Scientist: The target is MmcQ-like protein: MMTHKELEEYLLGFPNTWLDFPFGEGTSVYKVGHKETGEGKMFGLIADGSDPLRVSLKCDPQLAETLREKYESVQPGYHLNKKHWNTIICTGQLPDEEIKDLARLSYNLVAS

The starting nanobody, numbered sequentially like the target, is: QVQLQESGGGLVAAGGSLRLSCAASGNTRNILNTGWYRQAPGKERELVASITDDGRTNYADSVKGRFTISRDNAKNTVYLAMASLKPEDTAVYYCAAFVDEEDSGGTYYGGVIQYWGQGTQVTVSS

All structures and binding effects here are model predictions, and experiments might show something different.

Which way does changing the binder's aspartate 100 to glutamate shift affinity?

Colleague: Sharply downward, by prediction. Asp100 in CDR3 only grazes the target's Asn81, yet with glutamate no reliable pose emerges. So light a contact doesn't explain the loss.

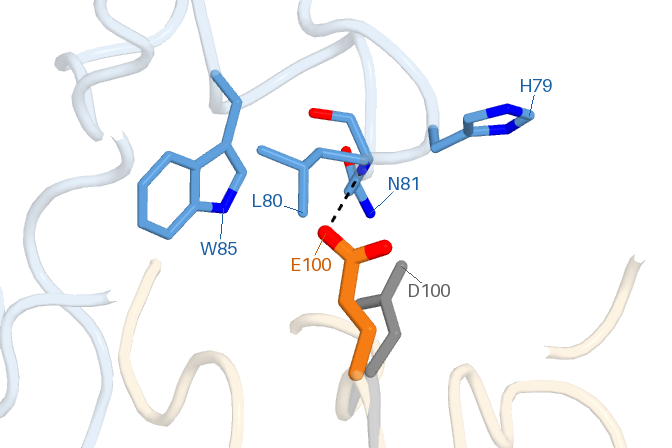
Aspartate 100 to glutamate near the target's His79, Leu80, Asn81 and Trp85, with the old side chain gray, the new one orange and target residues blue. Only one of the repeated predictions is pictured each time, with dashes for its possible hydrogen bonds; the discussion ignores those that don't recur across predictions.

Scientist: Would phenylalanine 98 to valine strengthen the binder's grip?

Colleague: Yes, predicted binding strengthens. This CDR3 ring lies against the target's Pro22, Phe23, Val29, Lys31 and Met42. Valine keeps only Pro22, and the binder's Leu32 stops packing on Phe23. Lost contacts don't explain a gain, though the ring may crowd the site. This variant becomes the reference, the design that new replacements are made in and compared with.

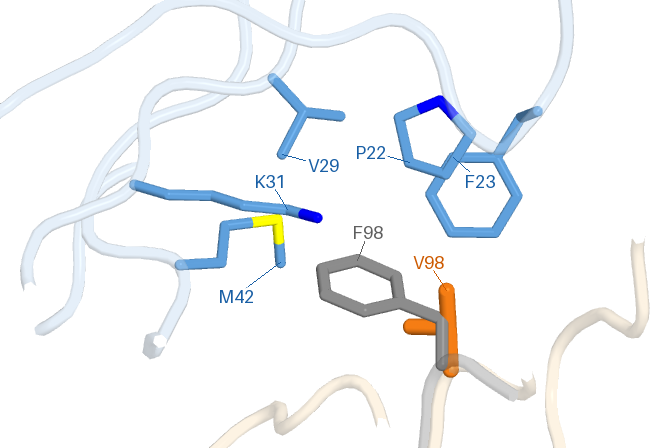
Phenylalanine 98 to valine, with the target's Pro22, Phe23, Val29, Lys31 and Met42.

Scientist: Does threonine 52 to tryptophan improve the fit?

Colleague: No, modelled binding is far worse. Thr52 in CDR2 brushes the target's Phe23, while tryptophan packs against Phe23 and His79. New contacts form elsewhere, but the binder's Asn33 and Val98 both lose hold of the target's Pro22, suggesting that the bulk displaces the binder.

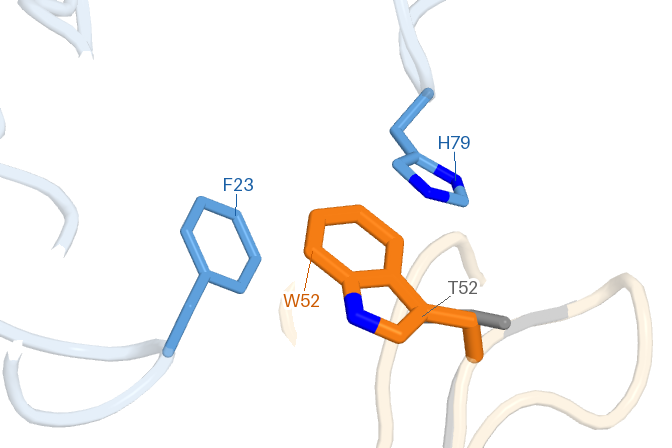
Threonine 52 to tryptophan by the target's Phe23 and His79, with the old binder laid onto the new pose.

Scientist: Should I expect valine 112 to isoleucine to leave binding intact, or change it?

Colleague: Expect a change for the better. Both versions of this CDR3 residue make a backbone-to-backbone hydrogen bond with the target's Met42 and pack against Met42 and Trp85. The extra carbon probably fills that hydrophobic spot more fully. This is the new reference.

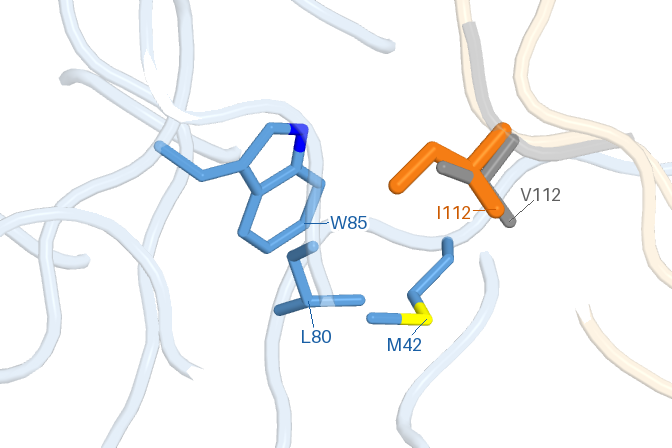
Valine 112 to isoleucine, with the target's Met42, Leu80 and Trp85.

Scientist: In that background, where does aspartate 100 to glutamate send affinity?

Colleague: It likely drops steeply. Asp100 now rests against the target's Asn81 and hydrogen-bonds to it, whereas the variant has no dependable pose. The charge is unchanged, so the added length may be the problem.

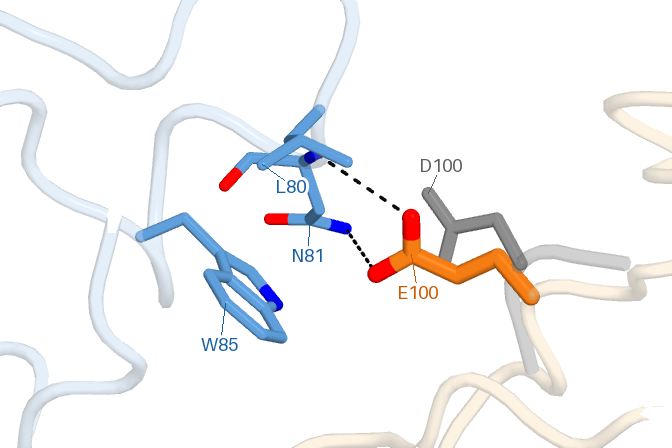
Aspartate 100 to glutamate beside the target's Leu80, Asn81 and Trp85.

Scientist: Would glutamate 102 to tyrosine tighten the grip?

Colleague: No, the predicted grip is much weaker. Glu102 in CDR3 forms a salt bridge with the target's Lys58, hydrogen-bonds to Trp85 and lies against Asn81 and His84. A neutral tyrosine cannot supply that charge pairing, and the variant's placement is uncertain.

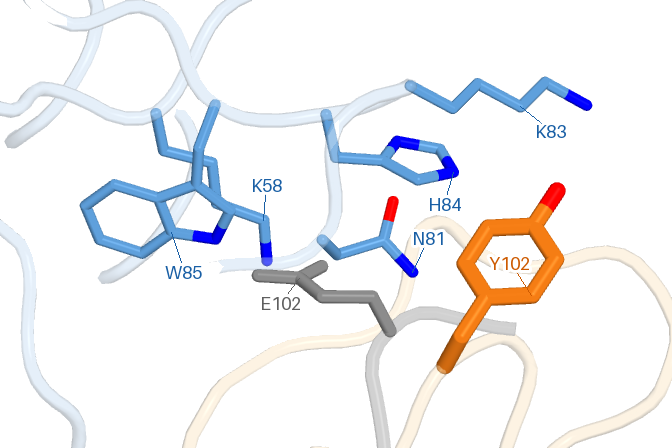
Glutamate 102 to tyrosine, with the target's Lys58, Asn81, Lys83, His84 and Trp85.

Scientist: Does asparagine 33 to phenylalanine make the surfaces more complementary?

Colleague: No, computed binding worsens greatly. Asn33 in CDR1 hydrogen-bonds to the backbone of the target's Pro22 and sits against Phe23. Phenylalanine's side chain has no hydrogen-bond donor, which may be why no convincing pose appears.

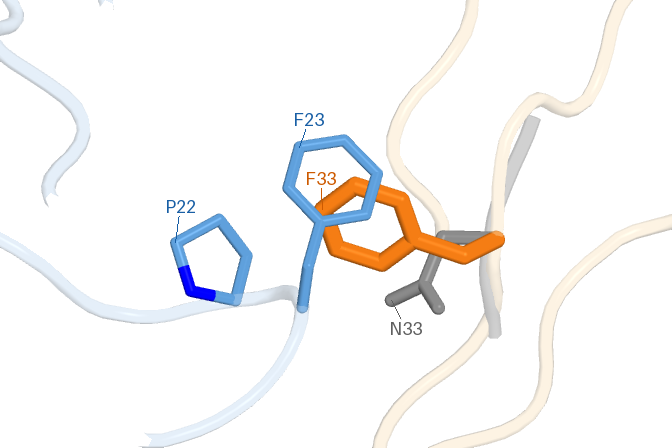
Asparagine 33 to phenylalanine by the target's Pro22 and Phe23, with the variant laid onto the earlier design's pose.

Scientist: Is binding left intact by glutamine 114 to tyrosine?

Colleague: It is predicted to change, much for the worse. Gln114 in CDR3 hydrogen-bonds to the target's Lys31. The tyrosine variant cannot be placed with confidence; perhaps a rigid ring fails to fit where the flexible amide does.

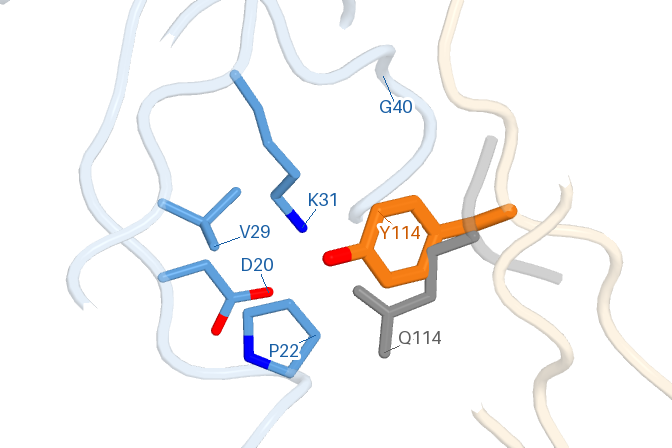
Glutamine 114 to tyrosine, with the target's Asp20, Pro22, Val29, Lys31 and Gly40.

Scientist: In which direction does leucine 32 to tyrosine move affinity?

Colleague: Downward, most likely. Leu32 in CDR1 skims the target's Phe23, His79 and Leu80. Tyrosine packs against Leu80 and hydrogen-bonds to the Asn81 backbone, so the contacts alone don't account for the decline.

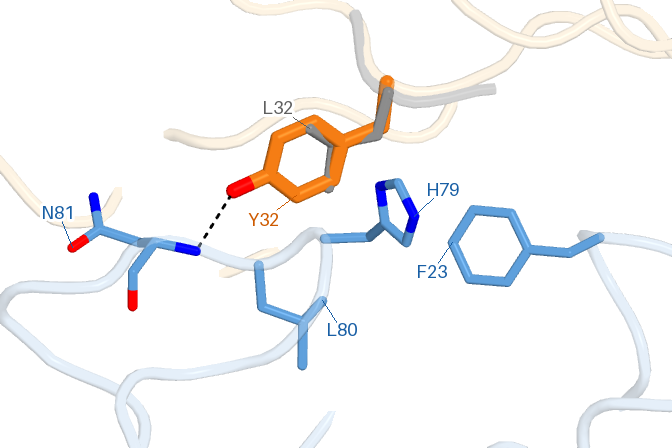
Leucine 32 to tyrosine, with the target's Phe23, His79, Leu80 and Asn81.

Scientist: Would tyrosine 109 to histidine give a firmer hold?

Colleague: No, predicted binding stays roughly where it is. Tyr109 in CDR3 has only glancing contact with the target's Lys41. Histidine hydrogen-bonds to that lysine through its own backbone, so the choice of ring seems to matter little. The reference keeps tyrosine.

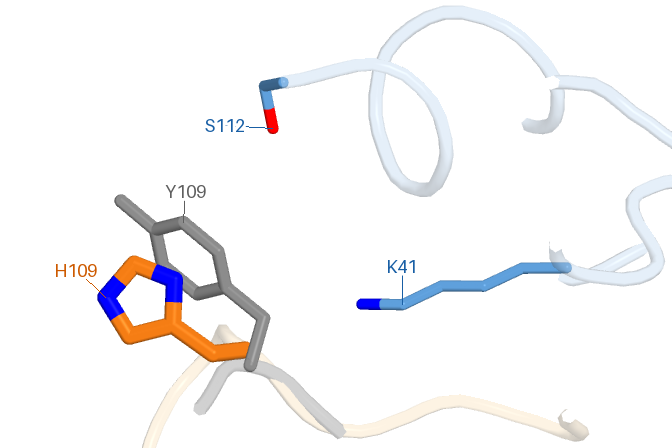
Tyrosine 109 to histidine, with the target's Lys41 and Ser112.

Scientist: Does valine 98 to glutamine improve complementarity?

Colleague: No, binding worsens in the model. In this reference, valine touches the target's Pro22 and Phe23. Glutamine keeps both and adds a hydrogen bond to Lys31. The binder's Asn58 also gains one to the Phe23 backbone, but its Glu102 stops packing against the target's Trp85. Together with the phenylalanine result, this suggests the site suits a compact, nonpolar side chain.

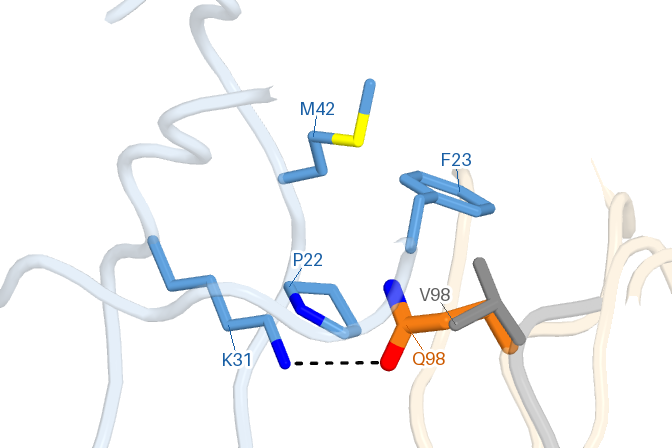
Valine 98 to glutamine, with the target's Pro22, Phe23, Lys31 and Met42.

Scientist: Should leucine 32 to isoleucine alter binding or leave it alone?

Colleague: It should alter it for the better, according to the prediction. Of leucine's faint contacts with the target's Phe23, His79 and Leu80, isoleucine retains only Phe23, and the binder's Val98 stops packing there. That doesn't explain the improvement, though branching nearer the backbone might suit the shape of CDR1. This becomes the reference.

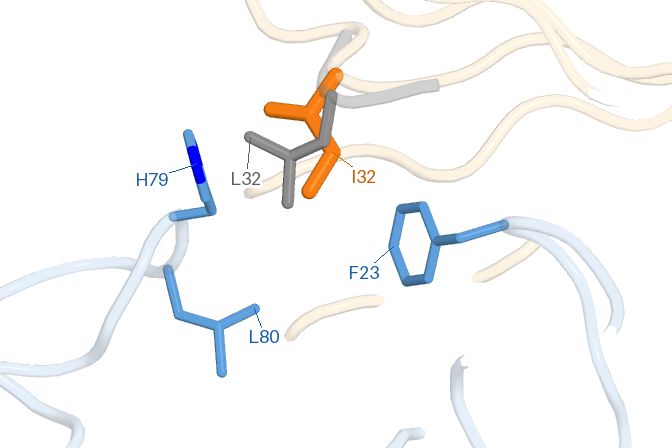
Leucine 32 to isoleucine, with the target's Phe23, His79 and Leu80.

Scientist: With Ile32 in place, which way does glutamate 102 to tyrosine take affinity?

Colleague: It likely falls a long way. Tyrosine rests only against the target's His84, giving up the Lys58 salt bridge, the Trp85 hydrogen bond and the Asn81 contact. Ring packing appears to be a poor substitute for that polar network.

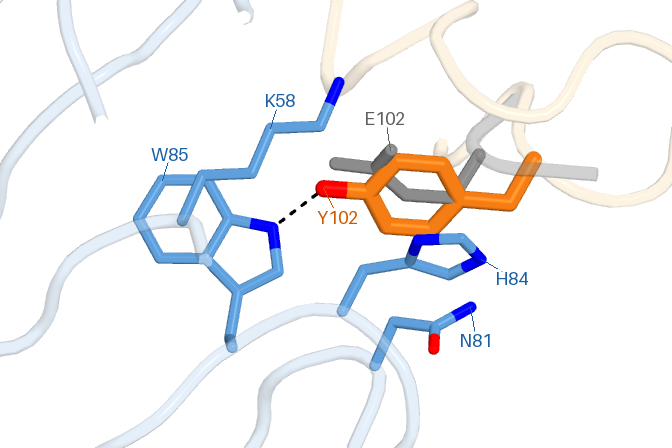
Glutamate 102 to tyrosine beside the target's Lys58, Asn81, His84 and Trp85.

Scientist: Would isoleucine 113 to serine strengthen the grip?

Colleague: No, the modelled grip weakens. Ile113 in CDR3 packs against the target's Lys41, while serine hardly reaches Gly40 and Lys41. Lysine has a long hydrocarbon stem, which a larger nonpolar neighbor probably covers better.

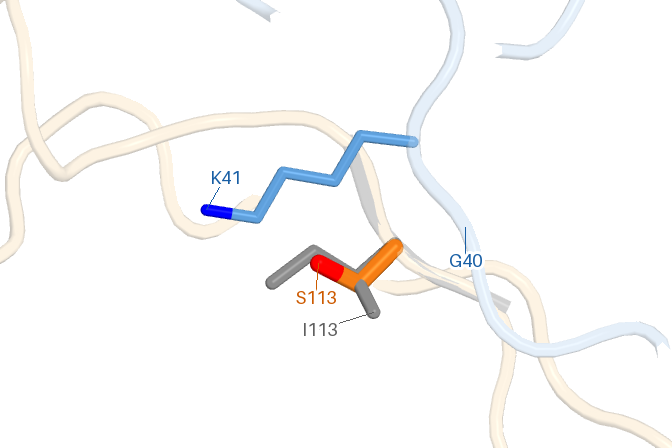
Isoleucine 113 to serine, with the target's Gly40 and Lys41.

Scientist: Does aspartate 100 to glutamate improve the fit of the current reference?

Colleague: No, predicted binding is again far worse. Aspartate still touches and hydrogen-bonds to the target's Asn81, and glutamate again yields no trustworthy pose. Since this also happens when the Asn81 contact is faint, aspartate may help shape CDR3 itself.

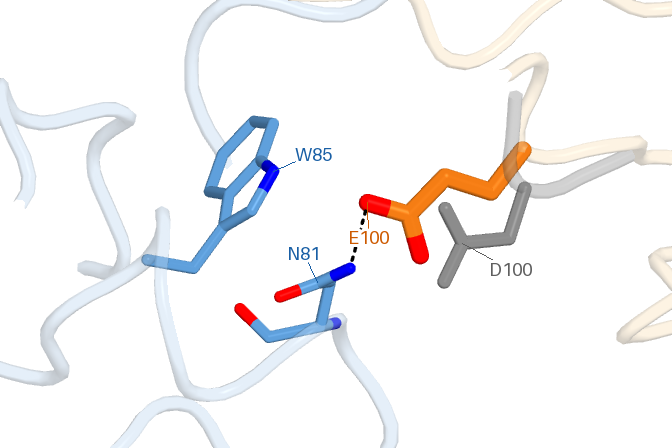
Aspartate 100 to glutamate, with the target's Asn81 and Trp85.

Scientist: Should I expect glycine 110 to leucine to preserve binding or change it?

Colleague: Expect a large change for the worse. The backbone of Gly110 in CDR3 hydrogen-bonds to the target's Lys41 and Lys58, which leucine only brushes. The binder's Tyr109 now packs against the target's Lys58, Asn81 and His84, while its Glu102 loses the salt bridge. Adding a side chain seems to rearrange the loop.

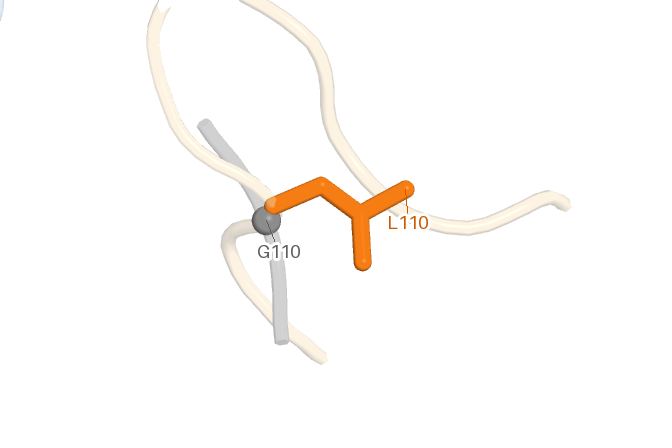
Glycine 110 to leucine, with no target residue close enough to be drawn.

Scientist: How does asparagine 33 to phenylalanine shift affinity in this reference?

Colleague: Strongly downward, in the prediction. Phenylalanine keeps the contact with the target's Phe23 but loses the hydrogen bond to the Pro22 backbone. The binder's framework residue Tyr37 bonds to that backbone instead and lets go of the target's Asp20. Losing the amide apparently unsettles the neighboring contacts too.

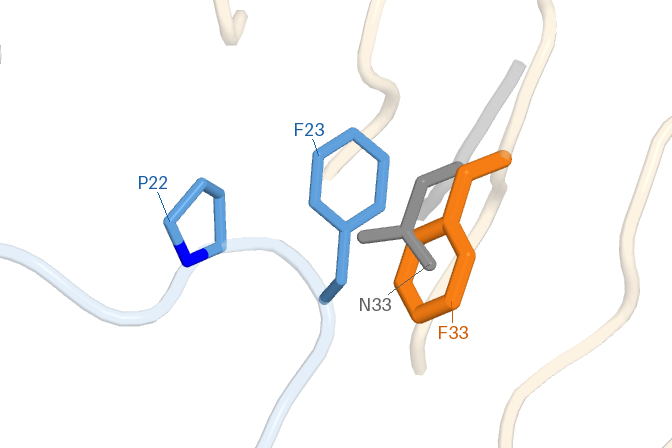
Asparagine 33 to phenylalanine, with the target's Pro22 and Phe23.

Scientist: Would threonine 52 to tryptophan strengthen this reference's hold?

Colleague: No, the computed hold is far weaker. Threonine has no lasting target contact here, and tryptophan again reaches the target's Phe23 and His79. Despite other new contacts, the binder's Asn33 loses its bond to the target's Pro22, and its Tyr37 loses Asp20. Making room for the ring probably costs more than it returns.

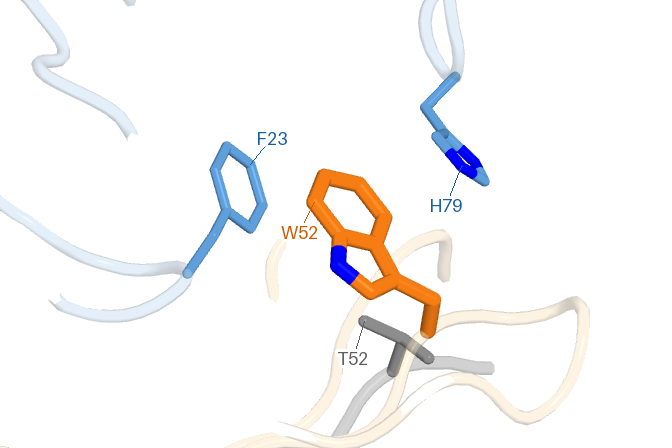
Threonine 52 to tryptophan beside the target's Phe23 and His79.

Scientist: Which design comes out best overall?

Colleague: The one combining phenylalanine 98 to valine, valine 112 to isoleucine and leucine 32 to isoleucine. It has a confidently modelled interface and is predicted to bind far better than the starting nanobody.

Its sequence is: QVQLQESGGGLVAAGGSLRLSCAASGNTRNIINTGWYRQAPGKERELVASITDDGRTNYADSVKGRFTISRDNAKNTVYLAMASLKPEDTAVYYCAAVVDEEDSGGTYYGGIIQYWGQGTQVTVSS

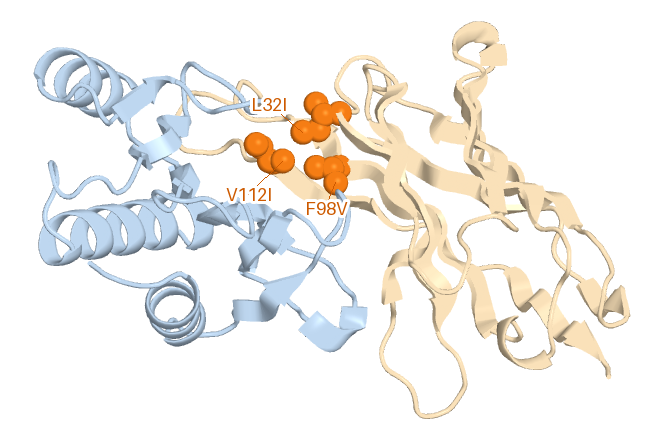
The whole final complex, with the target pale blue, the binder pale orange and the side chains that differ from the start as orange spheres.

Scientist: So what does this target want from a binder?

Colleague: The predictions favor small adjustments to nonpolar shape around a preserved polar network. In the binder, that network includes Asn33 for the target's Pro22 backbone, Tyr37 for Asp20, the short Asp100 for Asn81, the negatively charged Glu102 for Lys58 and Trp85, and Gln114 for Lys31. Glycine at 110 presents its backbone to the target's Lys41 and Lys58.

For packing, they favor a compact valine at 98 against the target's Pro22, isoleucine at 112 against Met42 and Trp85, isoleucine at 113 along Lys41, and isoleucine at the lightly engaged position 32. Position 109 tolerates either tyrosine or histidine.

They argue against bulky aromatic rings at binder positions 32, 33, 52, 98, 102 and 114, against lengthening Asp100 or putting leucine at 110, and against polar replacements at 98 and 113. An added contact is no guarantee of better predicted binding, especially when an existing hydrogen bond or salt bridge is lost in exchange.